Client: My target is a DUF5666 domain-containing protein from a marine sediment metagenome, and the site lies mostly along its beta strands.

Target sequence: MGAIRKSVTKSITAENVFTDLIQVDKGDTGSISVSGTFVATVTLQRRLDGANWRDIESYTAQTEKDFEVGEGSEIRLGVKTGDYTSGTVEARLGI

Starting nanobody: DVQLVESGGGLVHPGGSLRLSCAASGRTSSIYAMGWFRQAPGKDREFVAAINWDLGIKYYADSVQGRFTISRDNDKNSVYLQMNSLKPEDTAVYYCAAREKPGSSYDEEVYDYWGRGTQVTVSS

Consultant: Every structure and outcome here comes from computational prediction of the interface, with nothing measured.

Client: How does the nanobody mutant Y32N+L55F fare?

Consultant: It ranks better and becomes the reference, the design that later substitutions build on. In CDR2, Phe55 keeps leucine's contacts with target Ile56 and Val69 and its backbone hydrogen bond to Glu68, while also reaching Arg46, Phe67 and Ile75. The ring plausibly fills this largely hydrophobic patch more fully. In CDR1, Asn32 replaces tyrosine's packing against target Ile56 with a hydrogen bond to that backbone, so either substitution could contribute.

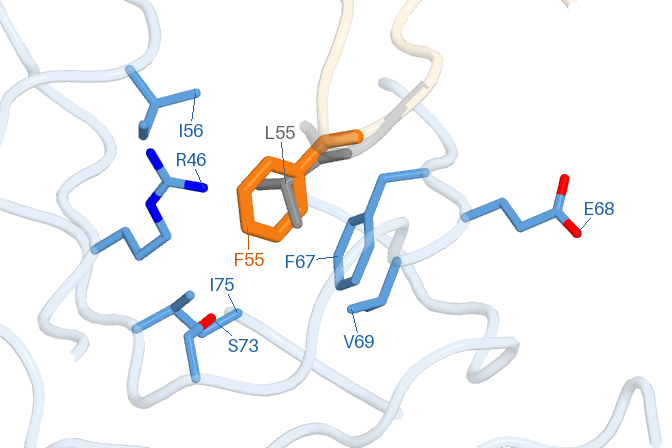
L55F near target Ile56, Phe67, Val69 and Ile75, with the old side chain gray, the new one orange and target residues blue. In every panel, a dashed line is a polar contact in that particular model; the text goes by what most predictions agree on, which may be fewer bonds.

Client: What about W53R+S104P?

Consultant: It ranks about the same, so the reference stays. Neither binder position makes steady contact with the target, before or after.

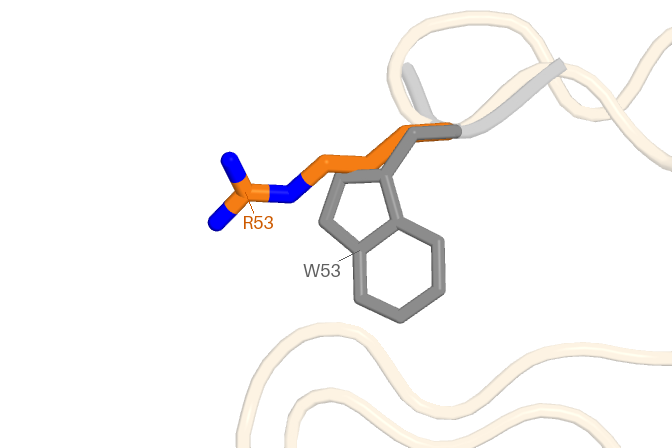
W53R, with no target residue near enough to draw.

Client: And N32F+R99N?

Consultant: That is a far poorer predicted binder. Phe32 rests against target Ile56 but cannot make asparagine's hydrogen bond, and Asn99 in CDR3 loses arginine's salt bridge to target Glu57. Binder Pro102 also lets go of target Asp55 and Ile56.

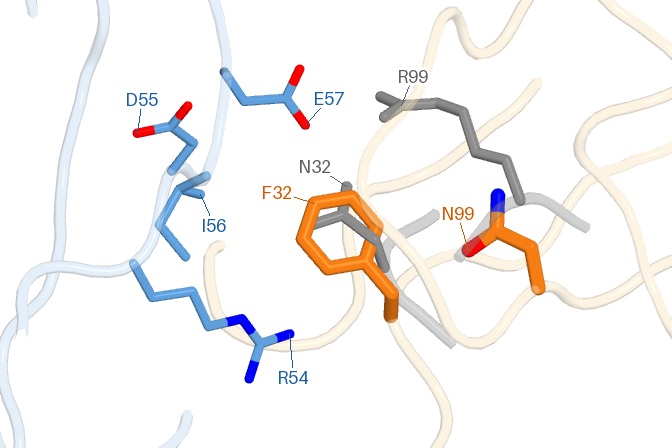
N32F+R99N beside target Arg54, Asp55, Ile56 and Glu57.

Client: What does N32Q+F55L do?

Consultant: It comes out level and is not kept. Gln32 touches target Ile56 without the hydrogen bond, while Leu55 gives up target Arg46, Phe67 and Ile75 and picks up Leu44. New hydrogen bonds from binder Arg99 and Ser105 may offset the losses.

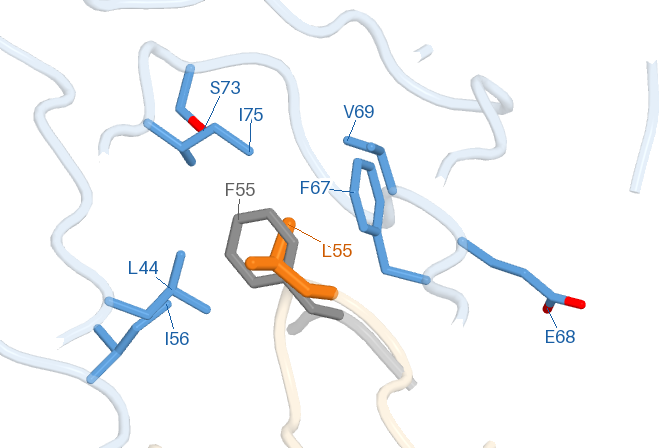
F55L among target Leu44, Ile56, Phe67 and Val69.

Client: How about Y59L+R99N?

Consultant: This pair is expected to hurt. Binder Tyr59 lies against target Glu57, Tyr59 and Lys65, whereas leucine only grazes the surface. Asn99 again forfeits the salt bridge to target Glu57, and either loss could matter.

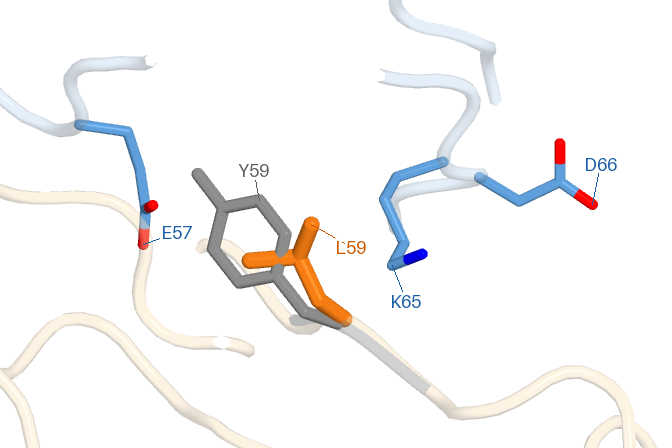
Y59L near target Glu57, Lys65 and Asp66, with the old binder overlaid on the new pose.

Client: And G103S+V110Y?

Consultant: The prediction is essentially unchanged, and the reference stands. Binder Ser103 only brushes target Glu57, as glycine does, and neither residue at binder position 110 makes lasting contact.

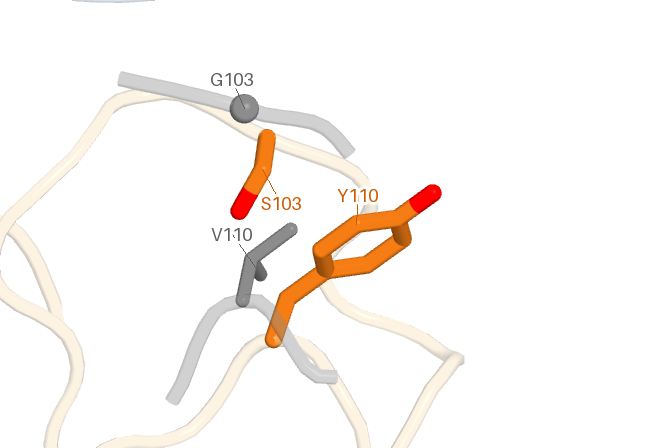
G103S+V110Y, with no target residue close enough to show.

Client: What happens with D54T+R99E?

Consultant: It is predicted to weaken binding. Thr54 keeps the backbone hydrogen bond to target Gly70 but loses aspartate's salt bridge to target Arg46. Glu99 puts a negative charge beside target Glu57, probably turning attraction into repulsion.

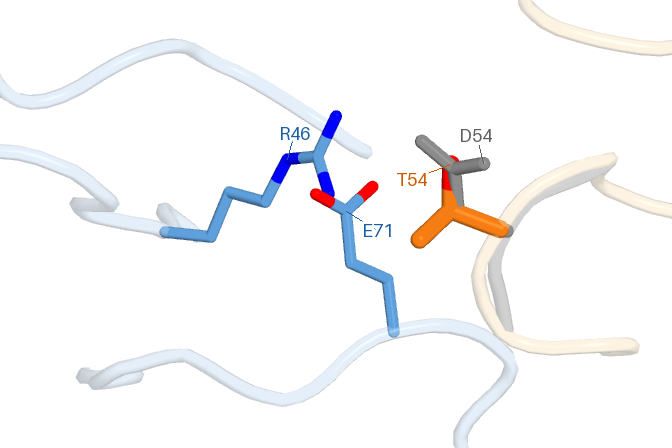
D54T beside target Arg46 and Glu71.

Client: Where does I57Q+P102N land?

Consultant: Far behind in the prediction. Binder Ile57 nestles against target Lys65 and Phe67, and the polar glutamine retains only Phe67. Asn102 trades proline's contacts with target Asp55 and Ile56 for Glu57. The pose shifts too, and the new hydrogen bonds apparently fail to compensate.

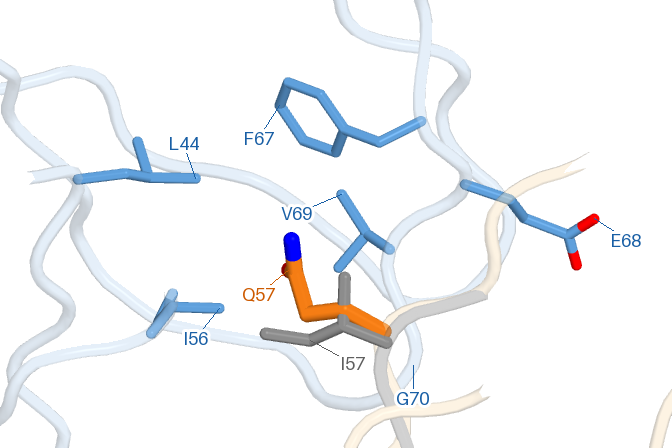
I57Q near target Ile56, Phe67 and Val69, with the old binder overlaid on the new pose.

Client: And Y59K+P102H?

Consultant: This mutant ranks worse. Lys59 gains a salt bridge to target Glu57 but sacrifices tyrosine's broad packing. His102 stays against target Asp55 and hydrogen-bonds to the Ile56 backbone, while binder Asn32 and Asn52 lose their hydrogen bonds. A matching charge may be a poor exchange for the ring.

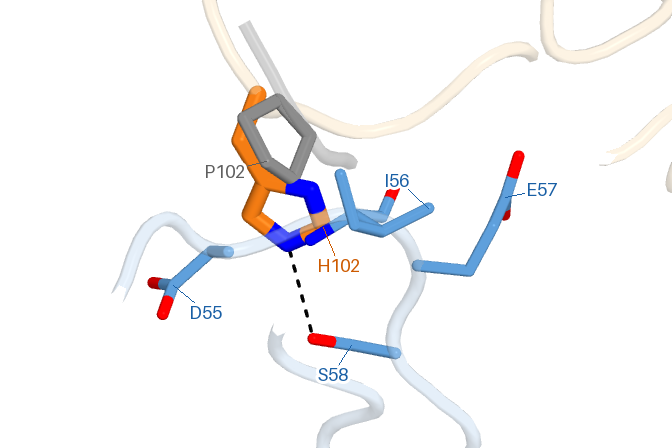
P102H beside target Asp55, Ile56, Glu57 and Ser58.

Client: What of F55D+S105Y?

Consultant: It is expected to hurt badly. No reliable pose emerges, so the new contacts cannot be read. Aspartate in the hydrophobic patch that binder Phe55 occupies is probably costly, though replacing Ser105, which skims target Glu57, with bulky tyrosine may also matter.

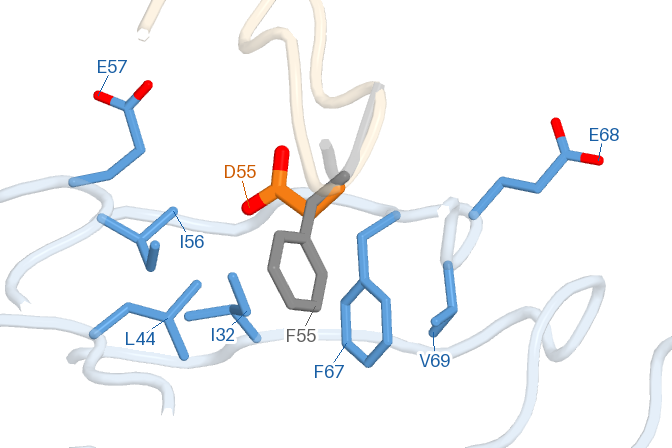
F55D overlaid on the earlier pose, near target Leu44, Ile56, Phe67 and Val69.

Client: How does Y59V+Y106N compare?

Consultant: It comes out behind in the prediction. Val59 scarcely reaches target Lys65 and loses tyrosine's other contacts, and the pose shifts. Binder position 106 has only a glancing contact with that lysine either way, making position 59 the likelier cause.

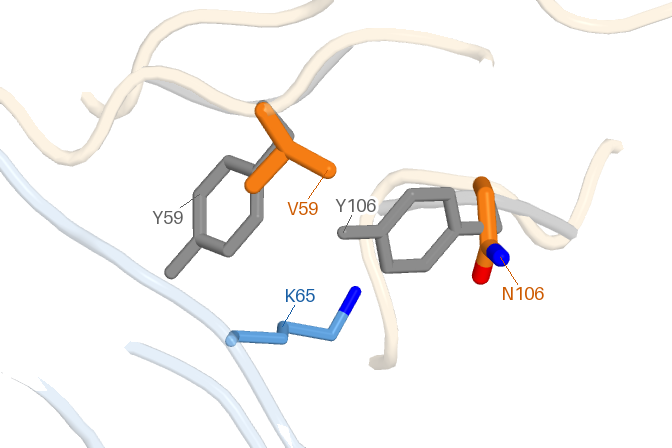
Y59V+Y106N near target Lys65, with the old binder overlaid on the new pose.

Client: And S105P+E109S?

Consultant: It ranks on a par with the reference, which stays. Pro105 loses a faint contact with target Glu57, and binder position 109 remains unengaged. The hydrogen bond between binder Tyr59 and target Tyr59 disappears, suggesting it is dispensable.

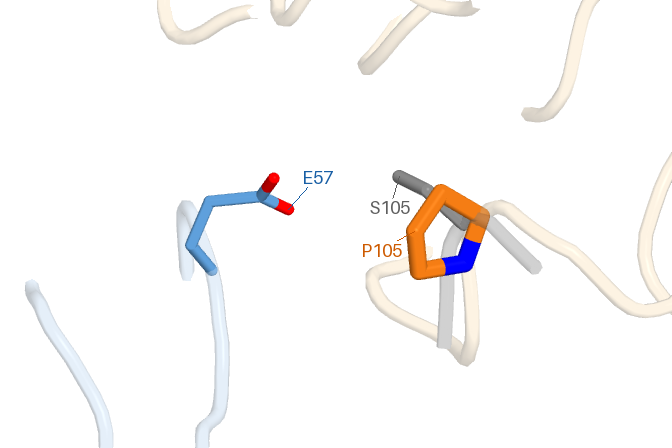
S105P beside target Glu57.

Client: What does S104P+V110E do?

Consultant: It is predicted to strengthen binding and becomes the reference. Unlike serine, Pro104 settles against target Glu57, while binder position 110 still has no steady contact. Binder Ile57 also reaches Glu57, and framework Asp75 gains a salt bridge to target Lys26, although binder Arg99 loses its salt bridge and Asn32 its hydrogen bond. Since S104P brings no gain alongside W53R, proline alone cannot take the credit.

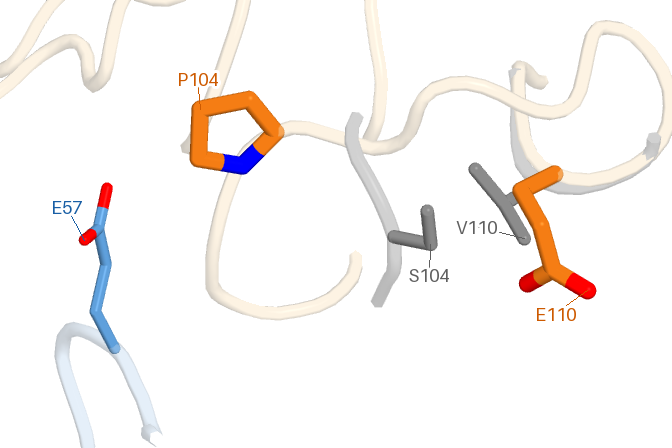
S104P+V110E with target Glu57, the old binder overlaid on the new pose.

Client: How about D54Y+F55W?

Consultant: It ranks far worse, and its pose is too uncertain to interpret. Tyr54 removes the charge that pairs with target Arg46, and Trp55 may be too large for phenylalanine's niche, but both explanations are inferences.

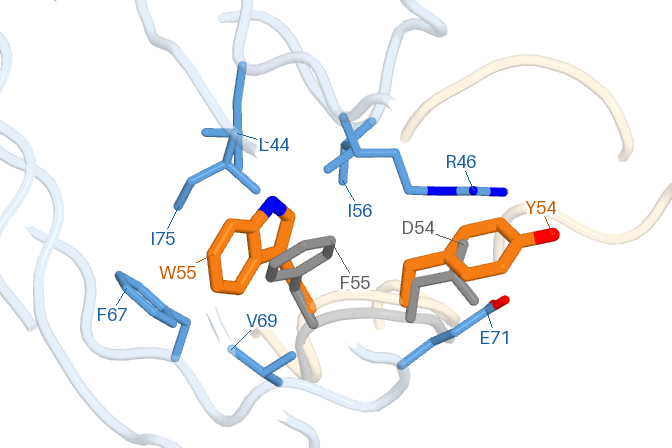
D54Y+F55W near target Arg46, Ile56, Phe67 and Val69.

Client: And S29P+R99G?

Consultant: This is a better predicted binder and the new reference. Pro29 lightly brushes target Arg54, where serine has no steady contact. Binder Arg99 is already disengaged, so glycine costs no salt bridge. Binder Asn32 regains its hydrogen bond to target Ile56 and Gly103 pairs with the backbone of target Ser58, while binder Asn52 loses its hydrogen bonds. The benefit may be indirect, through loop shape.

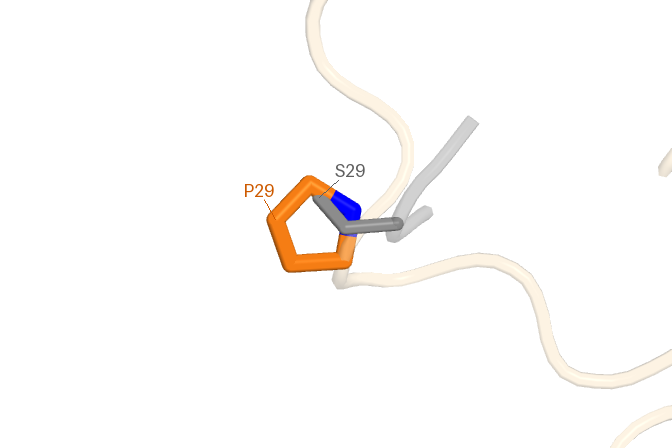
S29P, with no target residue near enough to draw.

Client: What happens with N52Q+P102F?

Consultant: It is predicted to weaken binding sharply. Gln52 sits more snugly against target Ile56 and Glu57 than asparagine, but Phe102 loses proline's contact with target Asp55. Neighbouring Gly103 loses its backbone hydrogen bonds to target Ile56 and Ser58, suggesting that proline helps position CDR3.

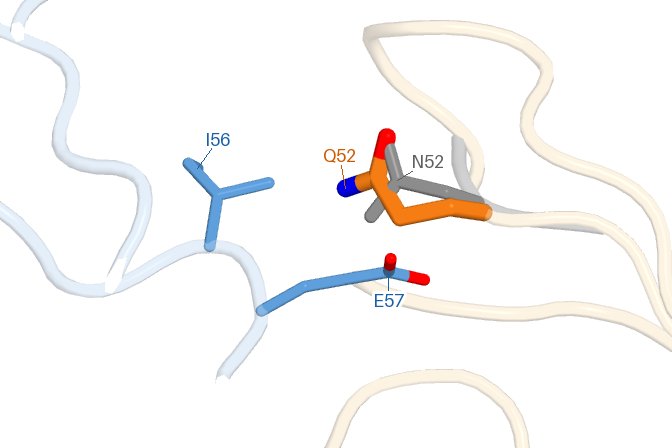
N52Q beside target Ile56 and Glu57.

Client: And F55L+P104G?

Consultant: It falls far behind in the prediction. Leu55 loses target Arg46, Ile56 and Ile75 while gaining Leu44. Gly104 swaps packing against target Glu57 for a backbone hydrogen bond, and binder Gly103 releases target Ser58. Because F55L is tolerated alongside N32Q, a looser CDR3 may account for part of the drop.

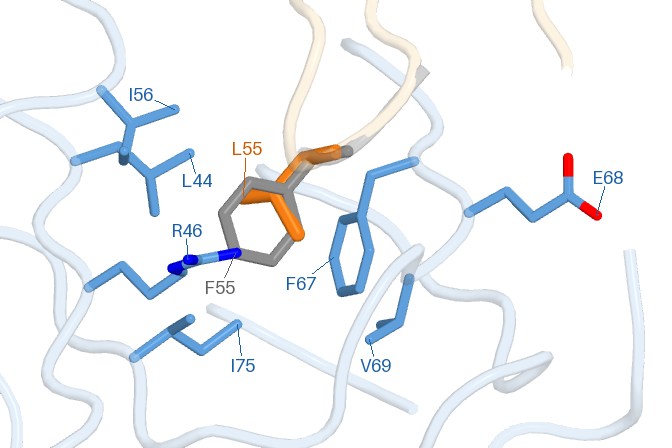
F55L among target Leu44, Arg46, Ile56, Phe67, Val69 and Ile75.

Client: Which design is best overall?

Consultant: The one carrying S29P+Y32N+L55F+R99G+S104P+V110E. It ranks far better than the start, with a confidently predicted interface.

Its sequence: DVQLVESGGGLVHPGGSLRLSCAASGRTPSINAMGWFRQAPGKDREFVAAINWDFGIKYYADSVQGRFTISRDNDKNSVYLQMNSLKPEDTAVYYCAAGEKPGPSYDEEEYDYWGRGTQVTVSS

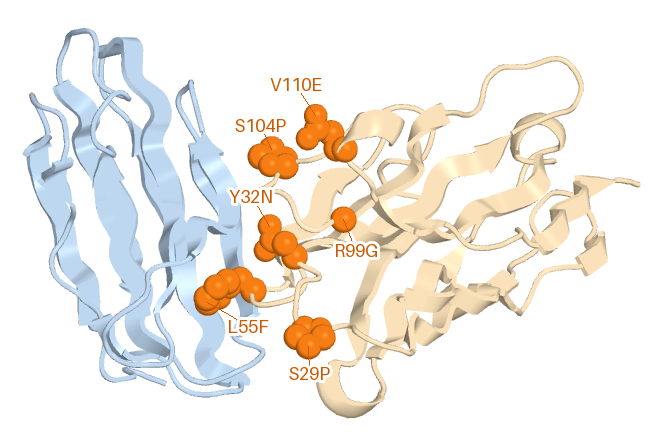
The final complex, with the target pale blue, the binder pale orange and side chains that differ from the start as orange spheres.

Client: So what does this target want from a binder?

Consultant: The predictions favor backbone pairing supported by close packing. In CDR2, binder positions 54 and 55 pair with the backbone of target Gly70 and Glu68. The favored side chains are aspartate at 54 for target Arg46, phenylalanine at 55 for the hydrophobic patch, isoleucine at 57 against target Lys65 and Phe67, and tyrosine at 59 across target Glu57 and Lys65.

In CDR3, they favor Pro102 and Pro104 flanking Gly103, which pairs with target Ile56 and Ser58. Binder Asn32 adds a short polar link to that strand, and framework Arg72 and Asp75 complement target Glu68 and Lys26.

They disfavor mutants with aspartate or tryptophan at binder position 55, no acid at 54, glutamine at 57, no ring at 59 or no proline at 102. Arg99 seems worth keeping only while it forms its salt bridge. Since the substitutions all come in pairs, each single-position preference remains an inference.